# Side-chain changes in a minibinder against a type III secretion needle subunit

The target was the EscF/YscF/HrpA family type III secretion system needle major subunit from Hyphomicrobiales.

Target sequence: MDFGSITSSIGQSVAQSERNVRERMATMNPDDTVDQLRFQLSMSKHTTLLNLNSTIIKAVHDALNGIIRNIA

Starting binder sequence: SPELVAIALKAVKEVLKNGELSREVGQEGYSKFMRRIEESDSEAEKILLRRTYQKLMRALAKIAPLVRQKHAVKNGNQ

This is the structural model for those sequences.
Amino acid sequence: MDFGSITSSIGQSVAQSERNVRERMATMNPDDTVDQLRFQLSMSKHTTLLNLNSTIIKAVHDALNGIIRNIA
Amino acid sequence: SPELVAIALKAVKEVLKNGELSREVGQEGYSKFMRRIEESDSEAEKILLRRTYQKLMRALAKIAPLVRQKHAVKNGNQ
């Protein structure tokens, strides 16, 4: 059961989106409405990727445990 | 069956990487499951293996669009 390898490959896109959020926060002008919107969109993207990864991990975990139990 | 475990893991890993199952891996999985079903002397085992193959295919069908959605969200910020 090589679940750790599967889990680590899922997490890489979340790390990149976190870096993008941090870079935008560091470079934005907080008085600029366009910069505020762009920051909010990058946060929304990050939140969406977190939720997708959680859903994918749960689906993989449930599938592998149920399927492998039946064929091992 | 280490062989069936290996092909099930290979199929899941491929879908997680690419968002779809290649024809080659799909054919390998089908062939290995069918061969094991045909070799079995137990009707209970045949039923379990058929159900398990169907569960694997349904799980991949659920996971694949999520992976494709994740790739689409990621690419929209590149």

All structures and binding effects described here came from computation rather than measurement.

## The hydrophobic face of helices 2 and 3

The first variant changed I to M at binder position 63, where the isoleucine on helix 3 lay against target A59 and V60. Its predicted binding trailed that of the starting design. Methionine reached the same residues, so the contacts did not explain the loss, though a stiffer, branched chain may have fitted better.

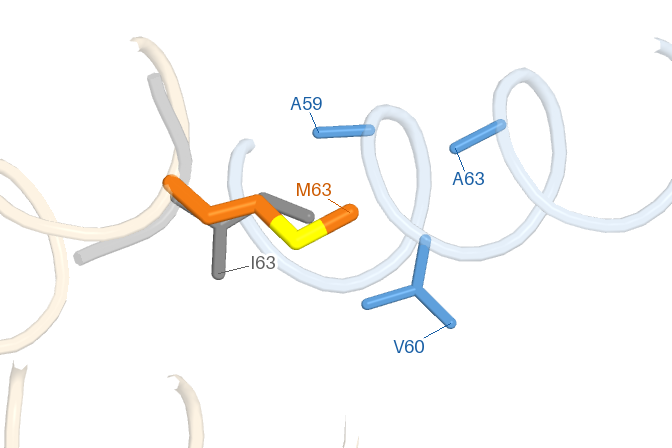
I to M at position 63 beside target A59, V60 and A63, with the old side chain gray, the new one orange and target residues blue. In every panel, a dashed line is a polar contact in that particular model; only those that persist from model to model count as bonds in the text.

Changing F to D at position 33 replaced a helix 2 ring that rested on target I71. Predicted recognition of the target was far poorer than in the starting design. No reliable bound arrangement emerged, plausibly because a short, charged side chain could not cover a nonpolar isoleucine as the ring had.

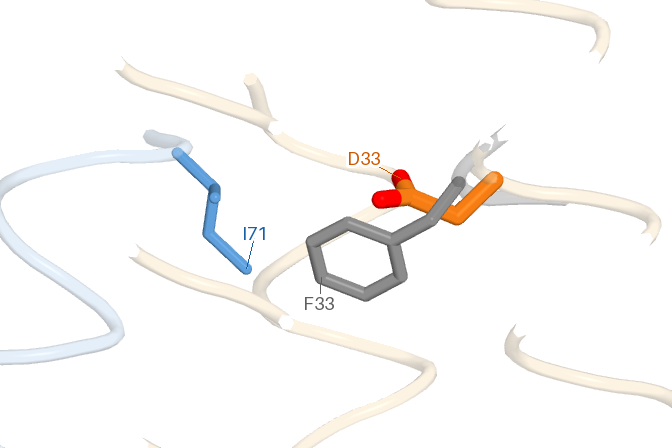
F to D at position 33 near target I71, with the variant laid onto the earlier design's pose.

The change of L to K at position 66 altered a helix 3 residue that touched target T55 and I56. I judged it a loser for predicted binding, by a wide margin. This variant could not be placed confidently on the target either. The likely cost was putting a charge where leucine had supplied hydrophobic packing.

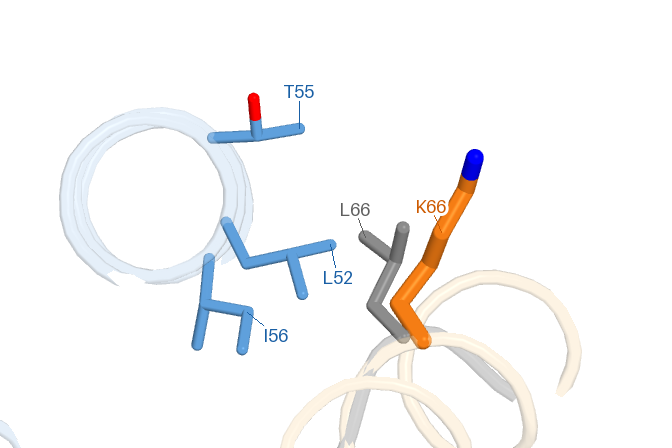
L to K at position 66, overlaid on the earlier design's pose, with target L52, T55 and I56.

G to A at position 29 added a methyl group to a helix 2 site with no consistent target contact. Placed in the starting design, it left predicted binding about where it was. Alanine made no lasting contact either, which probably explained the indifference, and glycine stayed.

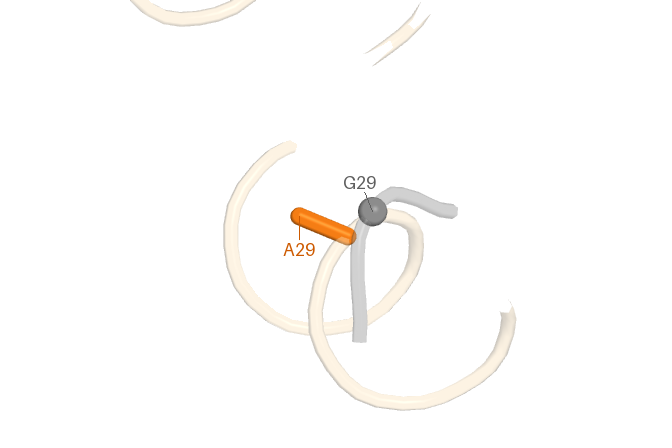
G to A at position 29, with no target residue close enough to be drawn.

## Along helix 3

K to A at position 74 shortened a residue that leaned on target S13 and made a backbone hydrogen bond to target K45. With this change, the binder was expected to bind more tightly than the starting design, and A74 was carried forward. The backbone bond survived while the S13 contact went. Binder K70 also gained packing against target L52 and lost its hydrogen bond to target N53. Removing a long, positive side chain near target K45 may have eased crowding or repulsion.

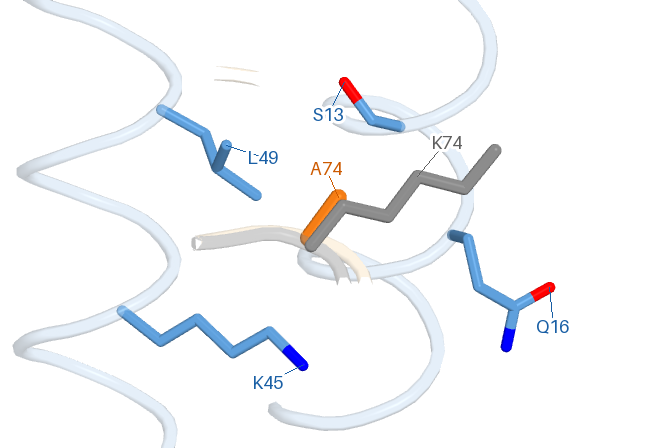
K to A at position 74 among target S13, Q16, K45 and L49.

K to D at position 55 reversed the charge of a residue lying against target I67. With aspartate in place, the binder roughly matched the best design so far in predicted binding, and the change was not kept. D55 only grazed I67, and binder L9 lost contact with target I68, suggesting that neither contact contributed much.

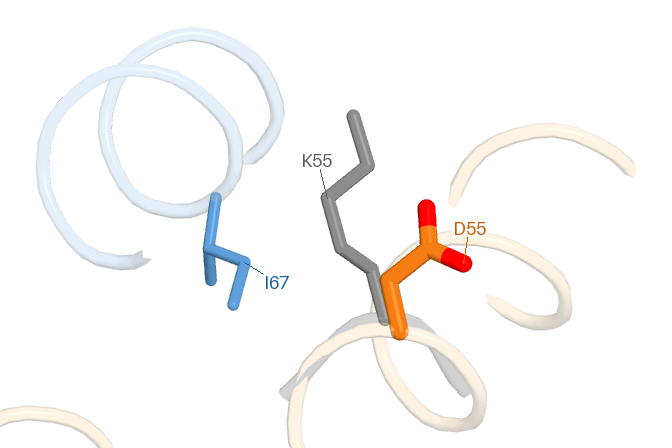
K to D at position 55 next to target I67.

The next variant changed Q to K at position 69, where glutamine touched target L52. Its computed binding resembled that of the best design so far, so Q69 remained. Lysine still met L52, probably because its methylene groups could stand in for glutamine's. Elsewhere, binder N77 gained contact with target K45, and binder V5 lost target I68.

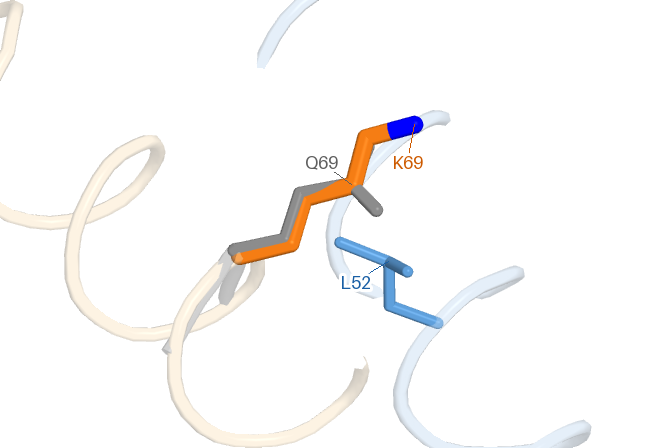
Q to K at position 69 next to target L52.

V to W at position 73 enlarged a side chain seated against target T48 and L49. Modelled recognition was much poorer than in the best design so far. Tryptophan kept both contacts and reached target K45, but the backbone hydrogen bond from binder A74 to K45 disappeared. The bulky ring may have pushed this end of the helix out of position.

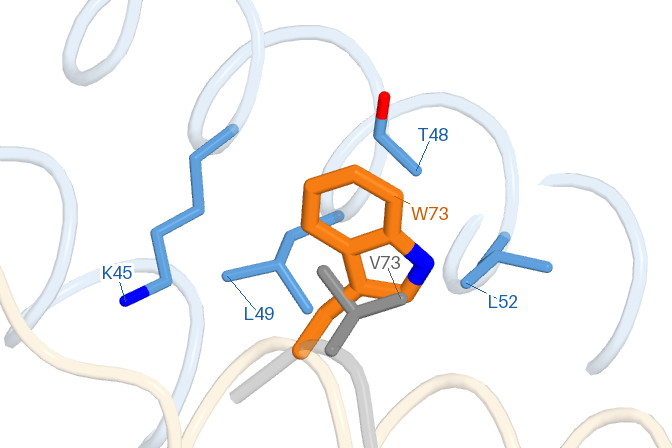
V to W at position 73 with target K45, T48, L49 and L52.

## The binder's amino terminus

S to I at position 1 changed a loop residue joined to target I71 by a hydrogen bond between their backbones. I rated it a loser for predicted binding against the best design so far. Isoleucine preserved the bond and added packing on I71, so the contacts offered no explanation for the decline.

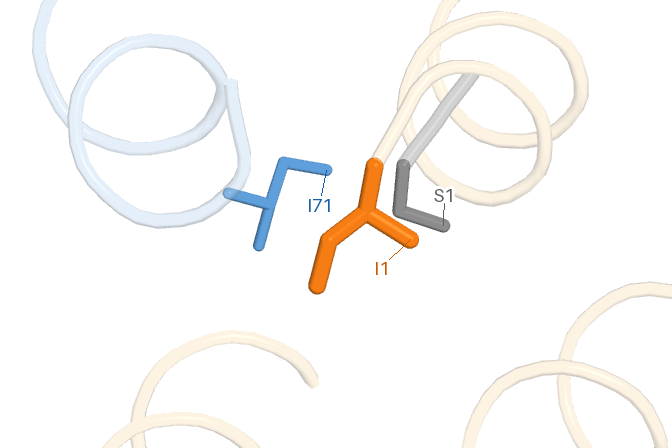
S to I at position 1 beside target I71.

## Helix 3 opposite target L52 and I67

K to M at position 70 replaced a lysine that hydrogen-bonded to the backbone of target I10 and touched target L52 and I56. Placed in the best design so far, it shifted predicted binding favorably, and M70 was carried forward with A74. Methionine nestled among target I10, L49, L52 and N53, although binder L9 lost target I68 and binder L66 lost target T55. This largely nonpolar pocket probably suited an uncharged chain well enough to outweigh the missing hydrogen bond.

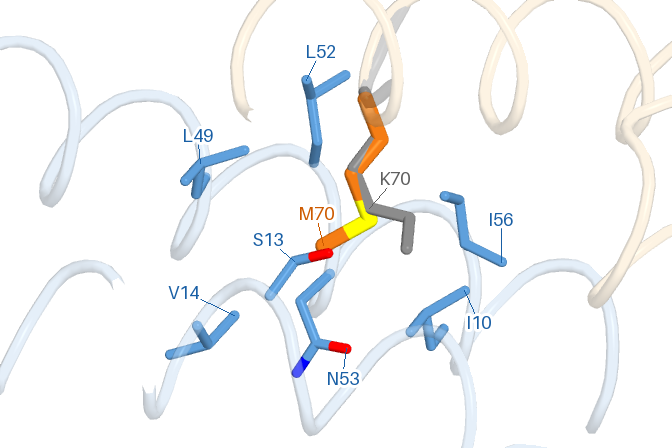
K to M at position 70 amid target I10, S13, V14, L49, L52, N53 and I56.

K to D at position 55 was then tried alongside M70, with the lysine still resting on target I67. The binder was expected to bind about as tightly as the best design so far. Aspartate again scarcely reached I67, suggesting that this packing was dispensable, and the change was not retained.

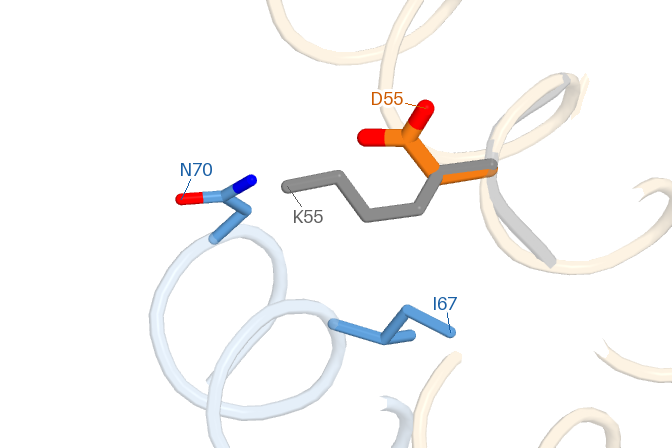
K to D at position 55 with target I67 and N70.

K to Y at position 55 put an aromatic ring in place of that same lysine on target I67. With tyrosine there, the binder about equalled the best design so far in the predictions. The ring touched target A63 as well as I67, while binder V5 lost target I68. The site appeared to tolerate positive, negative and aromatic side chains alike, and K55 stayed.

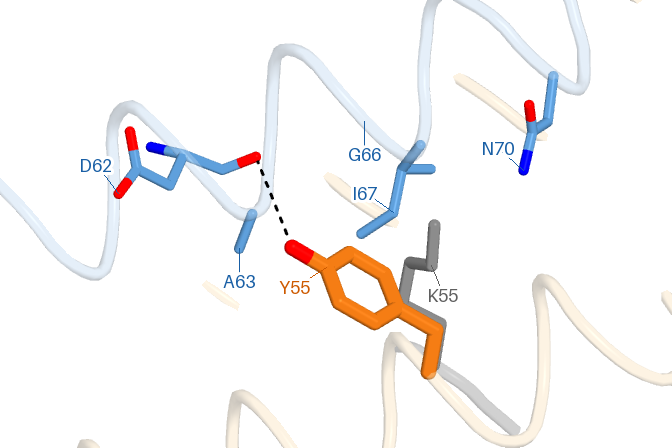
K to Y at position 55 near target D62, A63, G66, I67 and N70.

## The adjoining faces of helices 1 and 3

One variant combined A to V at position 8 with A to L at position 59. On helix 1, binder A8 had only brushed target I67 and I71, and on helix 3, binder A59 had hardly reached target A63. Predicted binding surpassed that of the best design so far, and both changes were carried forward.

V8 packed against target I67, I68 and I71, and L59 against target A59 and A63. Binder K62, I63 and V73 gained contacts with target A59, I56 and K45, respectively, while binder L9 lost target M1 and L64, and binder V12 lost target V60. The larger aliphatic chains probably filled space the alanines had left, but neither change could be credited separately.

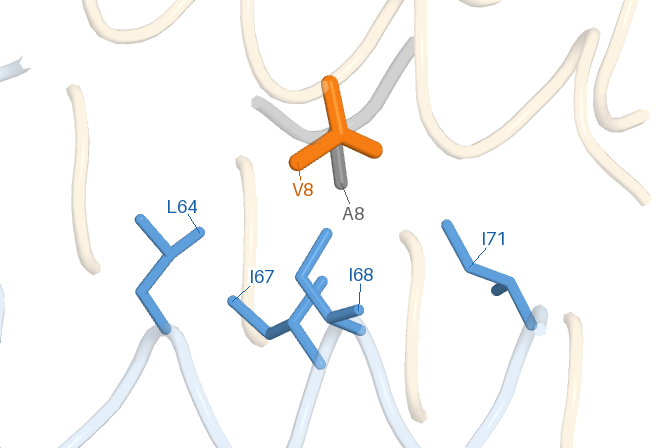
A to V at position 8 with target L64, I67, I68 and I71.

Q to M at position 69 made the residue touching target L52 nonpolar. Predicted recognition was about equal to that of the best design so far, and glutamine was retained. Methionine met L52 just as glutamine and lysine had, suggesting that the chemistry of the side chain's tip mattered little here.

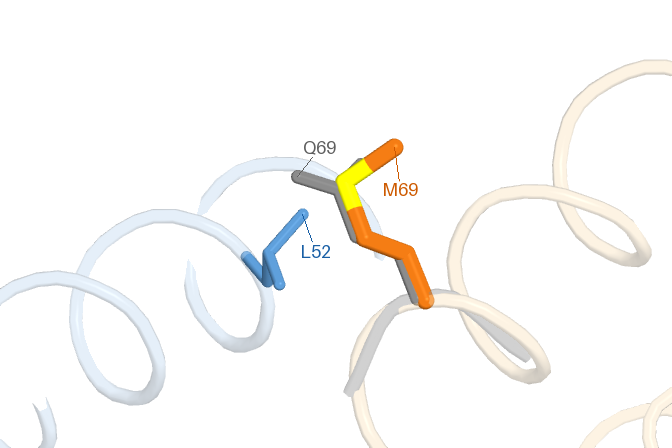
Q to M at position 69 beside target L52.

Another variant paired L to F at position 16 with A to Y at position 74. Binder L16, on helix 1, had touched target I6 and T7 and made a backbone hydrogen bond to target S9, while A74 made its backbone bond to target K45. I counted the pair a heavy loser for predicted binding against the best design so far.

Both bonds persisted. F16 added target I10, I56 and V60, and Y74 reached target S13, Q16 and L49. These added contacts did not explain the loss. Crowding by either ring was possible, but neither change was tested alone.

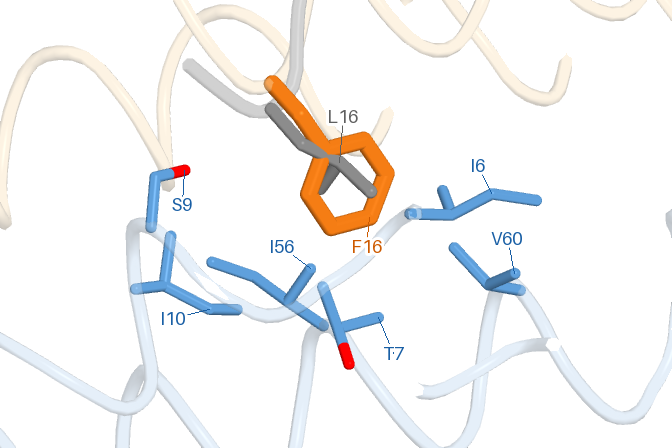
L to F at position 16 among target I6, T7, S9, I10, I56 and V60.

L to Y at position 59 replaced the leucine lying over target A59 and A63. Placed in the best design so far, it shifted predicted binding unfavorably. Tyrosine touched target D62 and A63, and the recently gained contacts of binder K62, I63 and V73 vanished. Binder V12, I63 and V67 instead met target V60, A59 and I56, respectively. The longer, polar-tipped ring probably sat less well on the two target alanines and displaced the surrounding packing.

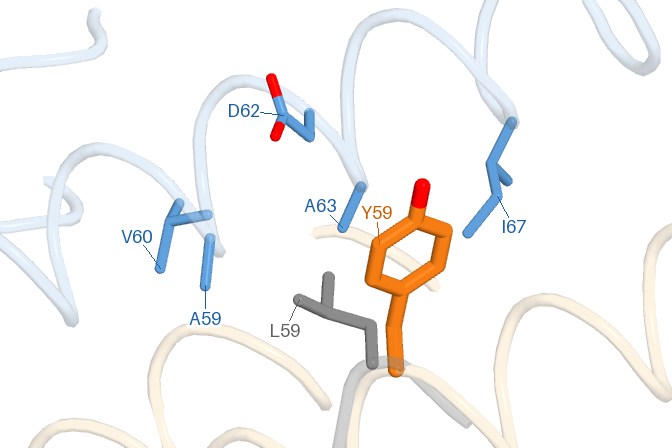
L to Y at position 59 with target A59, V60, D62, A63 and I67.

## The interface as a whole

The best design overall carried A to V at position 8, A to L at position 59, K to M at position 70 and K to A at position 74. It was predicted to bind far better than the starting design, with a confidently modelled interface.

Final binder sequence: SPELVAIVLKAVKEVLKNGELSREVGQEGYSKFMRRIEESDSEAEKILLRRTYQKLMRLLAKIAPLVRQMHAVANGNQ

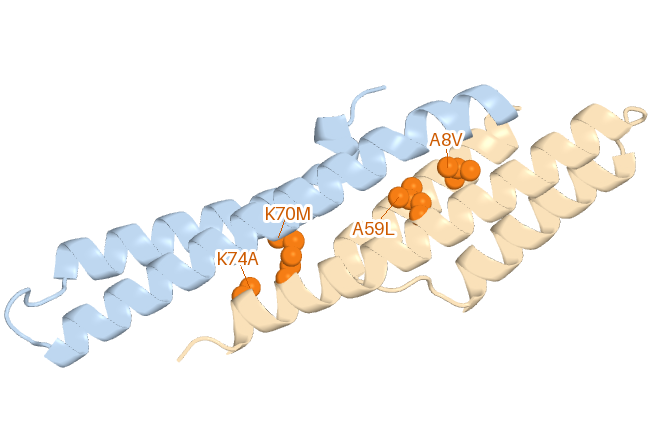
The whole final complex, with the target pale blue, the binder pale orange and side chains that differ from the start as orange spheres.

The predictions favored a long hydrophobic binder face along the target helix from K45 to I71. At one end, binder L4, V5, V8, F33 and L56 covered the patch of target I67, I68 and I71, flanked by hydrogen bonds from binder S1 to target I71 and binder T52 to target N70. In the middle, they favored branched aliphatic residues at binder positions 59, 63 and 66, although the gain over alanine at 59 was seen only together with V8. At the other end, they favored methionine at 70, a compact valine at 73 and a small residue at 74 with its backbone bond to target K45 intact.

Binder positions 55 and 69 accepted varied chemistry, and 29 accepted alanine. The changes to avoid, by these predictions, were charged replacements at 33 and 66, large rings at 59 and 73, paired aromatics at 16 and 74, methionine at 63 and isoleucine at 1. Side chains that fitted the available space appeared to matter more than side chains that simply touched more of the target.